Side-chain choices for a minibinder against Cmr5

A binder at this site has to cover a nonpolar patch of phenylalanine, methionine and alanine while satisfying the polar and charged groups around it. The target is the type III-B CRISPR module-associated protein Cmr5 from Thomasclavelia, and the binder is a 92-residue miniprotein that meets it with helices 3 and 4. All structures and binding effects here come from calculation, not experiment.

Target sequence: MAKKRINKFLPIAYEGIVKSELTKDDKSEEDKLTKKYQAQIASFGAAVNMGSLLSAIAFFSNKGGADVKRQELMKLIYYIIKNGEVEYNKIKNNCLFKYVNDKESGKEDVKQEVLDAAIAIKLTLNLFIEDKGDA

Starting binder: SDAEVDALLAKLRGARTVEEGMEVVRDLMGPLEVPDDVLAFAAAELLQARDELASGDASPEDQEFIRSNVRDAVGGARRVGELLNERERERQ

Predicted complex (target, then binder):
């Protein structure tokens, strides 16, 4: 049973991924990087469920290594939650942290909204992986 | 540096649980107060990195990715501690 919010988020996640640094022109390079980002977004979801939302966001918002930019996933979540109504190139690494922090701790709907965006990202990243050779 | 990552992972050699790994991460953070859930996040990533590097199967490119993840995990924990320390100073 798919959640209605996750389904609403899917096209927005696709648009955000295209605008972000998660994609490459080289198909082989894109598949490797996409799988790494899928693992990272899954780790984020686990961290949110294991600990606090704000702690998980802060932990993932650090400027990371050259290959996988976990902070880019935090920008993408913010883009999705704002319904794609912000300019992606103006989103800073700390936008999601500040947004959640301003909502005060204890708002369960914000936590579930972030998790739904993370699920939408994970599902949508499948569209950027080498699939079957047949139509 | 790679040497610093390898030295850190060597400190985890006998750790078999996230809780045991958390003590290594807590020592690394020094006086910086870091919540237990964040120490657990970092410890879990470090233990995974240790096991992946010890397998001997990672290519040089994959080894750099694994070491980069260790740096990101340590950096993430430190960042949380810094944010909490900044909030404490503003409150006083």
């Amino acid at each position: 049973m798919a959640k209605k919010r996750i389904n609403k988020f899917l096209p927005i996640a696709y648009e955000g991924i295209v605008k972000s640094e998660l994609t490459k022109d080289d198909k082989s390079e894109e598949d490797k990087l996409t799988k790494k980002y899928q693992a990272q977004i899954a780790s984020f979801g686990a961290a949110v469920n294991m600990g606090s939302l704000l702690s998980a966001i802060a932990f993932f918002s650090n400027k990371g290594g050259a290959d996988v930019k976990r902070q880019e996933l935090m920008k993408l979540i913010y883009y999705i939650i704002k319904n794609g109504e912000v300019e992606y190139n103006k989103i800073k690494n700390n936008c999601l942290f500040k947004y959640v922090n301003d909502k005060e701790s204890g708002k369960e709907d914000v936590k579930q909204e972030v998790l739904d965006a993370a699920i939408a990202i994970k599902l949508t990243l499948n569209l950027f992986i080498e699939d079957k050779g047949d139509a | 540096s790679d040497a610093e990552v390898d030295a850190l992972l060597a400190k985890l050699r006998g750790a078999r649980t996230v809780e045991e790994g958390m003590e290594v991460v807590r020592d690394l953070m020094g006086p910086l107060e870091v919540p237990d859930d964040v120490l657990a996040f970092a410890a879990a990533e470090l233990l995974q990195a240790r096991d992946e590097l010890a397998s001997g199967d990672a290519s040089p490119e994959d080894q750099e990715f694994i070491r980069s993840n260790v740096r990101d995990a340590v950096g993430g924990a430190r960042r949380v501690g810094e944010l909490l320390n900044e909030r404490e100073r503003e409150r006083q």

Each variant is compared with the parent sequence, meaning the best design so far. Residues belong to the binder unless assigned to the target.

1. What does F41Y/F65E do to the starting binder? It causes a large predicted loss. In helix 3, F41 lies against target A47, M50, G51, S55, A56 and F59; in helix 4, F65 meets target K36 and V68. The variant has no reliable bound model. Burying a hydroxyl or trading a ring for a charge could each be costly.

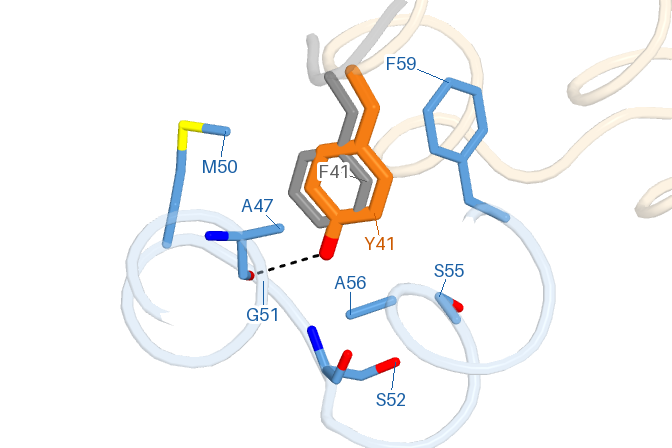
F41Y is shown near target A47, M50 and F59, with the old side chain gray, the new one orange and target residues blue. Dashes in these pictures mark polar contacts in a single prediction; the discussion ignores those that don't recur across predictions.

2. How does F41M/A42V fare in helix 3? Predicted affinity is much lower. Both original residues touch target F59, but the variant cannot be placed with confidence. Branched valine may crowd that ring, although its effect cannot be separated from methionine's.

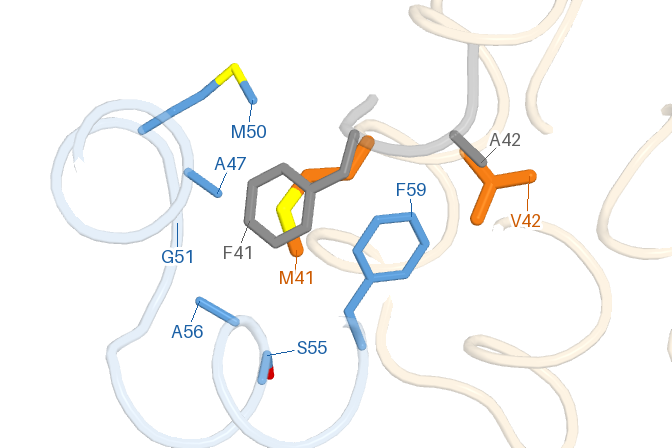
F41M/A42V is shown with target M50, S55 and F59.

3. What if A42V comes with a helix 4 mutation, as A42V/F65Y? The predicted effect is strongly negative. No dependable structure shows what becomes of the contacts with target F59, K36 and V68. Valine at 42 is common to two losses, which makes it a suspect.

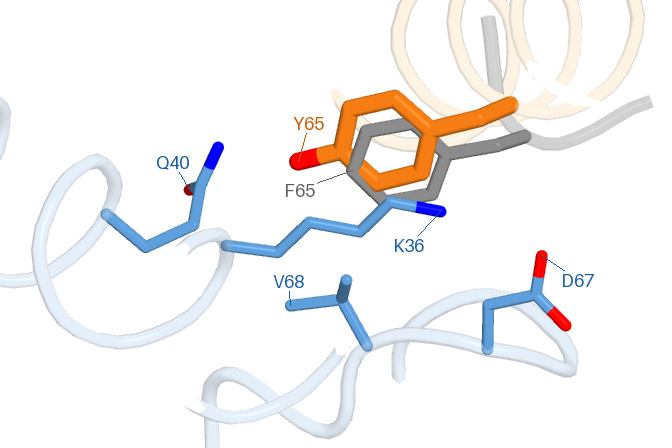
F65Y is shown with target K36, Q40 and V68.

4. What follows from D37Q/F65D? A large predicted loss follows, with the binding geometry uncertain. In helix 3, D37 rests on target G51 and hydrogen-bonds to the backbone of target S52. Glutamine may be too long for that bond, while aspartate at 65 offers little of the ring's nonpolar surface.

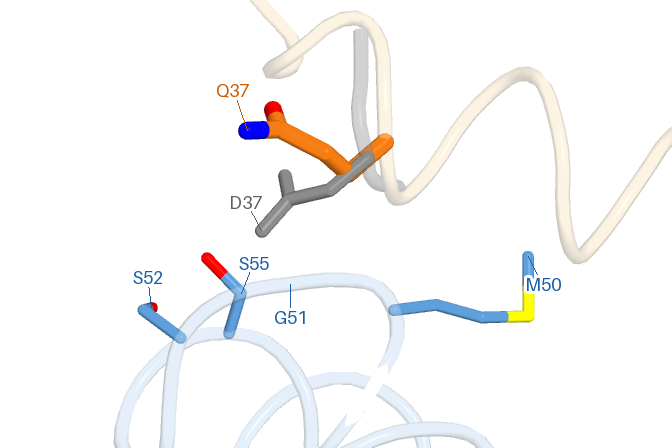
D37Q is shown with target G51, S52 and S55.

5. How do two tyrosines in helix 4, F65Y/R79Y, compare? They bring a large predicted gain and form the new parent sequence. Y65 still meets target K36 and V68 and adds a hydrogen bond to target Q40. Where R79 only grazes target A58 and N62, Y79 lies against both and against target S61. Either mutation may contribute, and A42V now looks the likelier problem in variant 3.

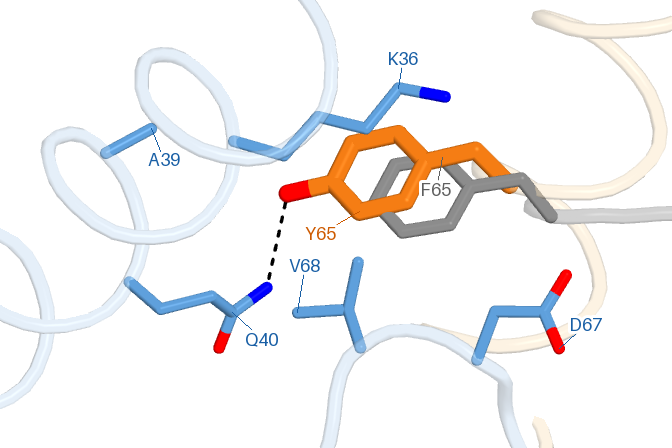
F65Y is shown beside target K36, A39, Q40 and V68.

6. What happens when two acids become amides in D37N/D72N? Predicted affinity is far lower. N37 retains the parent's hydrogen bond to target S55 but loses the one to the target S52 backbone, and F41 slips off target G51 and S55. N72 stays against target R70, presumably with less attraction to its positive charge.

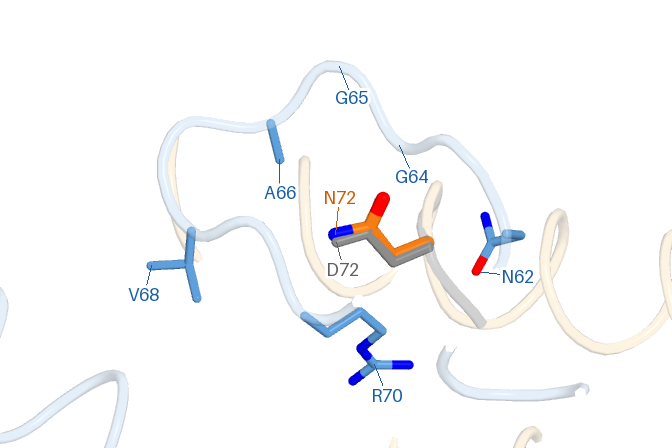
D72N is shown with target G64, G65 and R70.

7. What is the effect of Y65T/A77I in helix 4? The predicted loss is large. T65 still reaches target K36 but gives up target V68 and the hydrogen bond to target Q40, suggesting that its hydroxyl sits on too short a side chain. Position 77 only brushes target F59 with either residue.

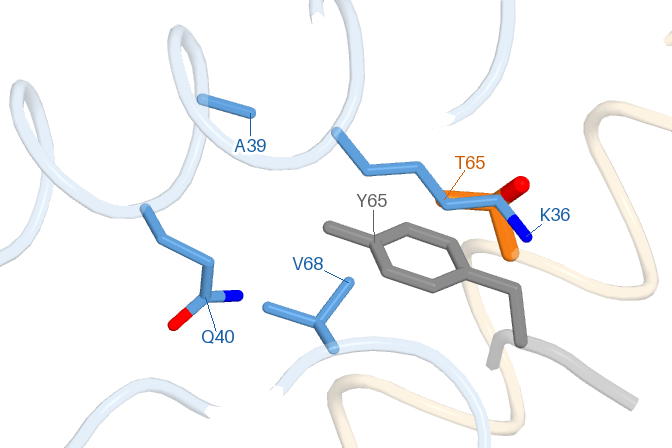
Y65T is shown with target K36, Q40 and V68.

8. How does D37T/Y79F perform? Its predicted effect is strongly negative. T37 loses the hydrogen bonds to target S52 and S55 and scarcely reaches target G51. F79, lacking the hydroxyl, keeps target A58 and N62 but leaves target S61. Both mutations remove contacts, so neither can take all the blame.

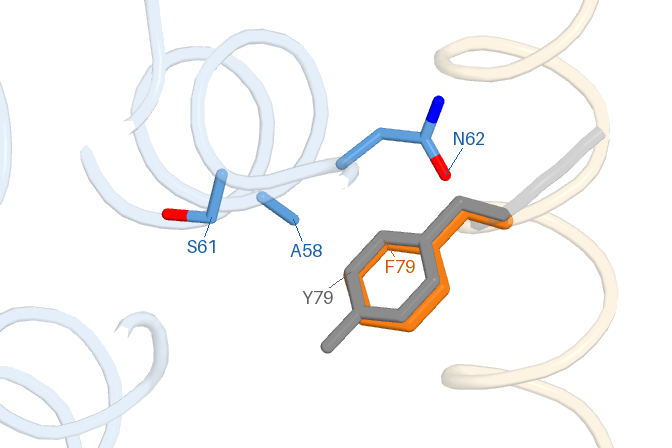
Y79F is shown with target A58, S61 and N62.

9. What comes of the helix 4 pair D72N/A73Q? Predicted affinity is much lower. N72 gains a backbone hydrogen bond with target R70, Q73 settles on target F59, which A73 only skims, and L83 reaches target A58. However, D37 loses its bond to target S55, and F41 leaves target G51 and S55. Extra bulk may displace helix 3, or the missing charge may matter.

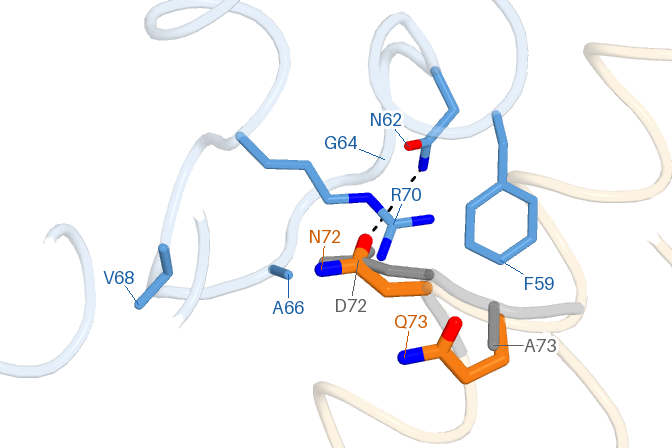
D72N/A73Q is shown with target F59 and R70.

10. What does F41M/E45L change? It gives a predicted loss. M41 covers much the same patch as F41, exchanging target G51 for target M50. One turn along helix 3, L45 still touches target F59 but cannot form E45's salt bridge to target R70. That may outweigh a new backbone hydrogen bond between D72 and the same arginine.

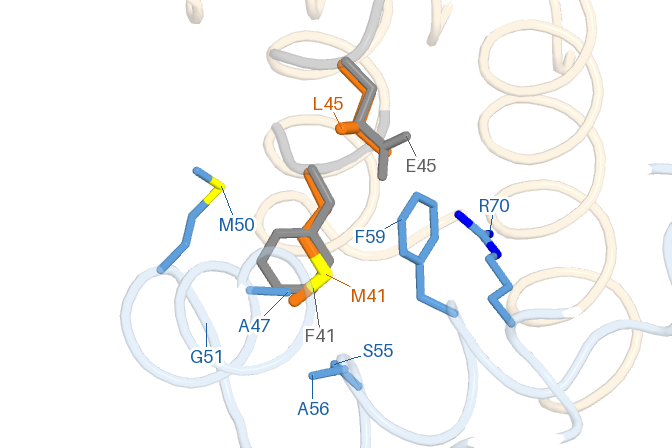
F41M/E45L is shown with target M50, F59 and R70.

11. Where does V38Y/Y65Q rank? Its predicted affinity is far lower, and no trustworthy bound arrangement emerges. In helix 3, V38 sits against target S55 and F59, where tyrosine may not fit. Glutamine at 65 can form hydrogen bonds but has no ring to lay against target K36 and V68.

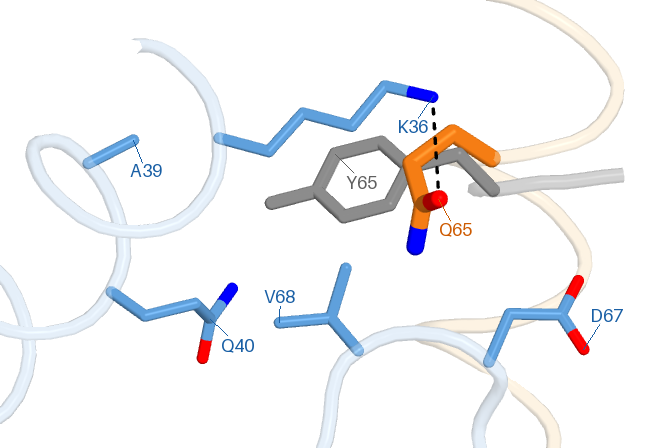
Y65Q is shown with target K36, Q40 and V68.

12. What if two helix 4 glycines acquire side chains in G75Y/G76T? The result is a large predicted loss. Both glycines lightly touch the target. Y75 finds no lasting partner, while T76 presses on target F59 and N62. Hydrogen bonds from D37 to target S55 and from Y65 and N69 to target Q40 disappear, suggesting that the added bulk shifts the binder.

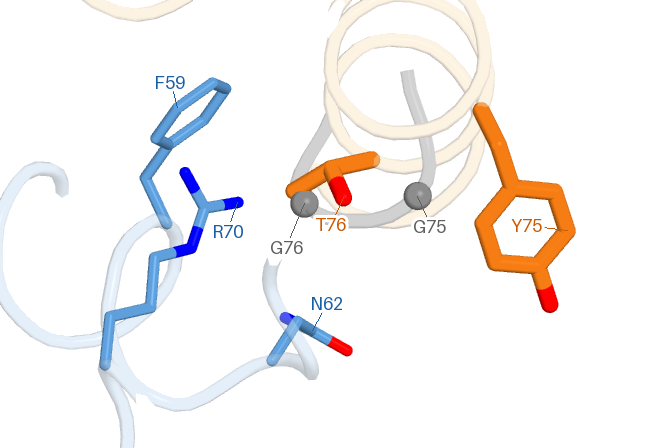
G75Y/G76T is shown with target F59, N62 and R70.

13. What results from F41M/V80A? Predicted affinity is much higher, and this becomes the parent sequence. M41 keeps target A47, S55, A56 and F59 but not target G51; in helix 4, A80 retains valine's contacts with target A58 and F59. Although Y79 leaves target A58, L83 now reaches it, A44 meets target M50, and L84 meets target S55. Since F41M also appears in two losses, its partner mutation seems to matter: the smaller alanine may let the helices settle closer.

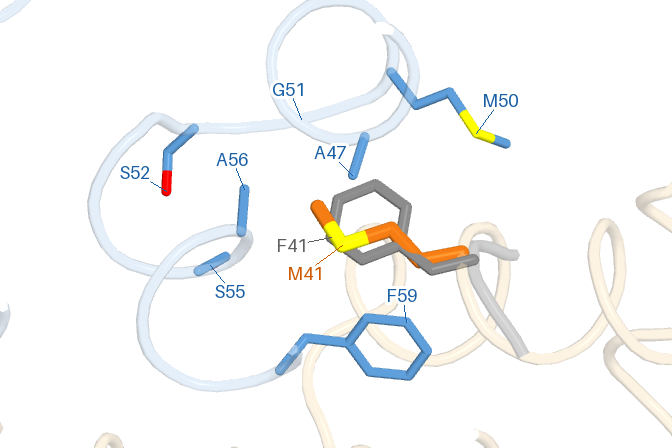
F41M is shown with target A47, S55, A56 and F59.

14. How does V38S/R91K compare? The predicted effect is negative. S38 only grazes target S55, which valine rests against, while A44 loses target M50 and E45 loses target F59. Position 91, at the end of helix 4, has no steady contact either way, so the lost nonpolar bulk at 38 is the likelier cause.

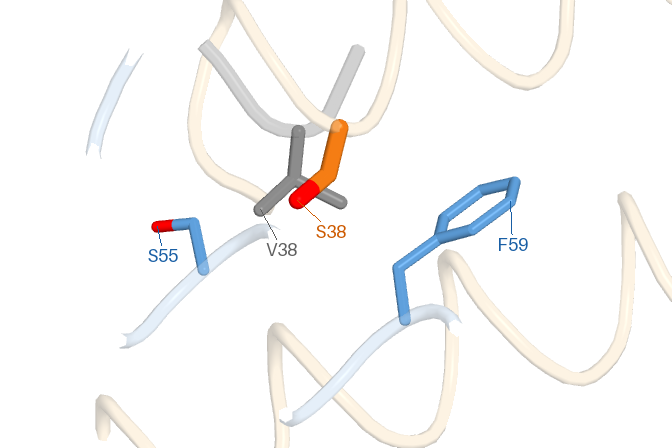
V38S is shown with target S55 and F59.

15. What does M41I/R87A do? Predicted affinity is essentially unchanged, and the parent sequence stays. I41 trades target S55 for target M50. In helix 4, A87 touches target F97 in place of arginine's contact with target L54 and hydrogen bond to target N101. New hydrogen bonds from R91 to target N101 and D37 to target S52 may compensate, along with A40 meeting target M50.

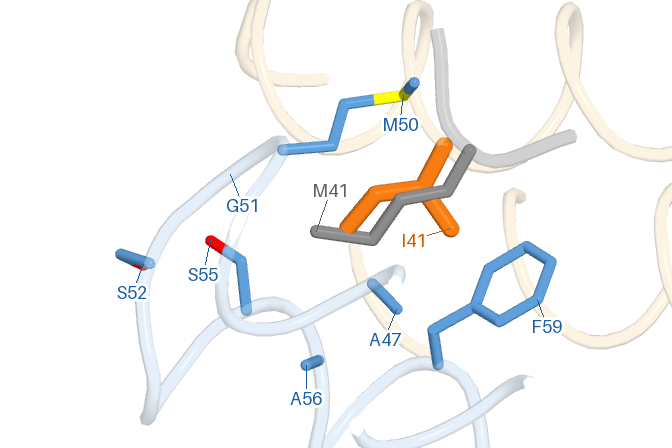
M41I is shown with target A47, M50, S55 and F59.

16. What about two tryptophans, A73W/G76W? They produce a large predicted loss. W73, like alanine, hardly engages target F59, whereas W76 lies on target F59 and R70. Despite new contacts elsewhere, including a salt bridge from D62 to target K36, D72 leaves target R70 and N69 loses its bond to target Q40. The rings may be too large for this close approach.

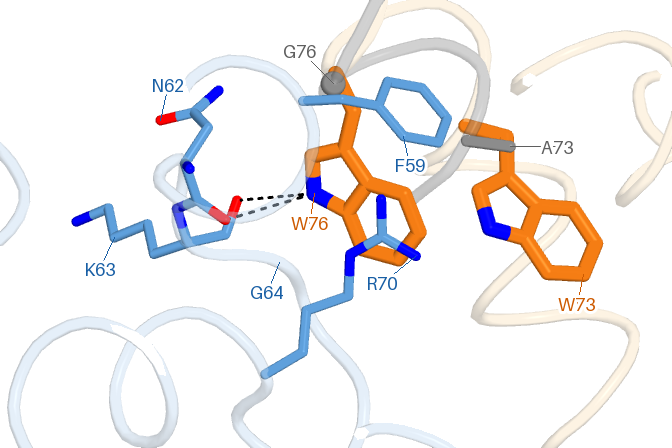
A73W/G76W is shown with target F59, N62 and R70.

17. How does A80Q/L83I fare in helix 4? Predicted affinity is far lower. In the parent sequence, A80 faces target A58 and F59, and L83 touches target A58 and F97. The variant lacks a reliable bound model, so crowding by the longer, polar glutamine is only a possibility.

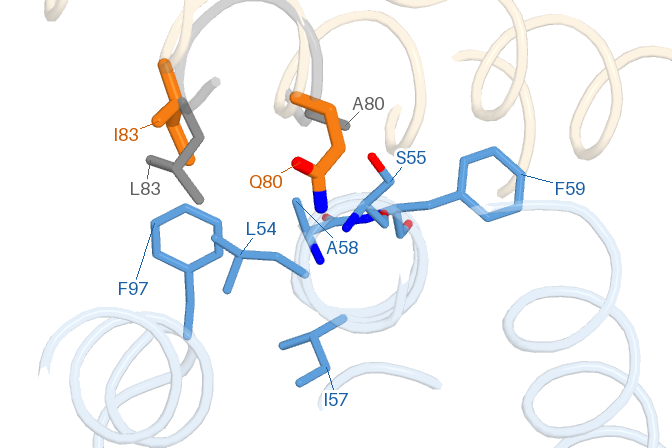
A80Q/L83I is laid onto the parent sequence's pose beside target A58, F59 and F97.

The best design is variant 13, which carries F41M/F65Y/R79Y/V80A and shows a large predicted gain over the start, with a confidently modelled interface.

Final binder: SDAEVDALLAKLRGARTVEEGMEVVRDLMGPLEVPDDVLAMAAAELLQARDELASGDASPEDQEYIRSNVRDAVGGARYAGELLNERERERQ

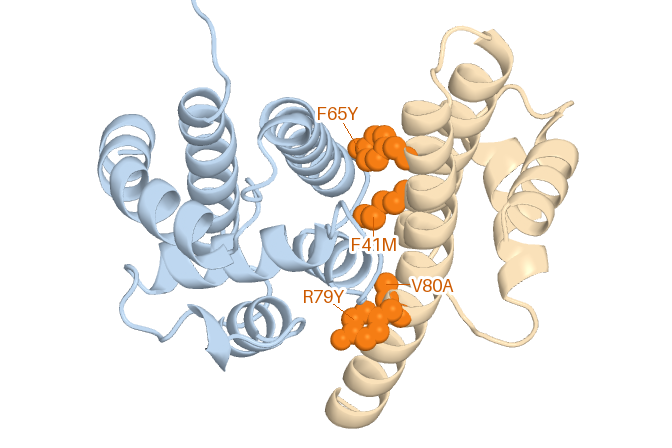
The final complex has the target in pale blue, the binder in pale orange and the F41M/F65Y/R79Y/V80A side chains as orange spheres.

The predictions favor a closely fitted nonpolar center over target S55, A58 and F59: valine at 38, methionine or perhaps isoleucine at 41, alanine at 42 and 80, and leucine at 83 and 84. Around it, they favor tyrosine at 65 for target K36, Q40 and V68, and at 79 for target S61 and N62. Acidic side chains are preferred at 37, bonding to target S52 and S55, and at 45 and 72, beside target R70.

They disfavor neutralizing those acids, removing the ring at 65, making 38 much larger or more polar, and adding bulk at 42, 73, 76 or 80. Because every variant pairs two mutations, these preferences for single positions remain inferences.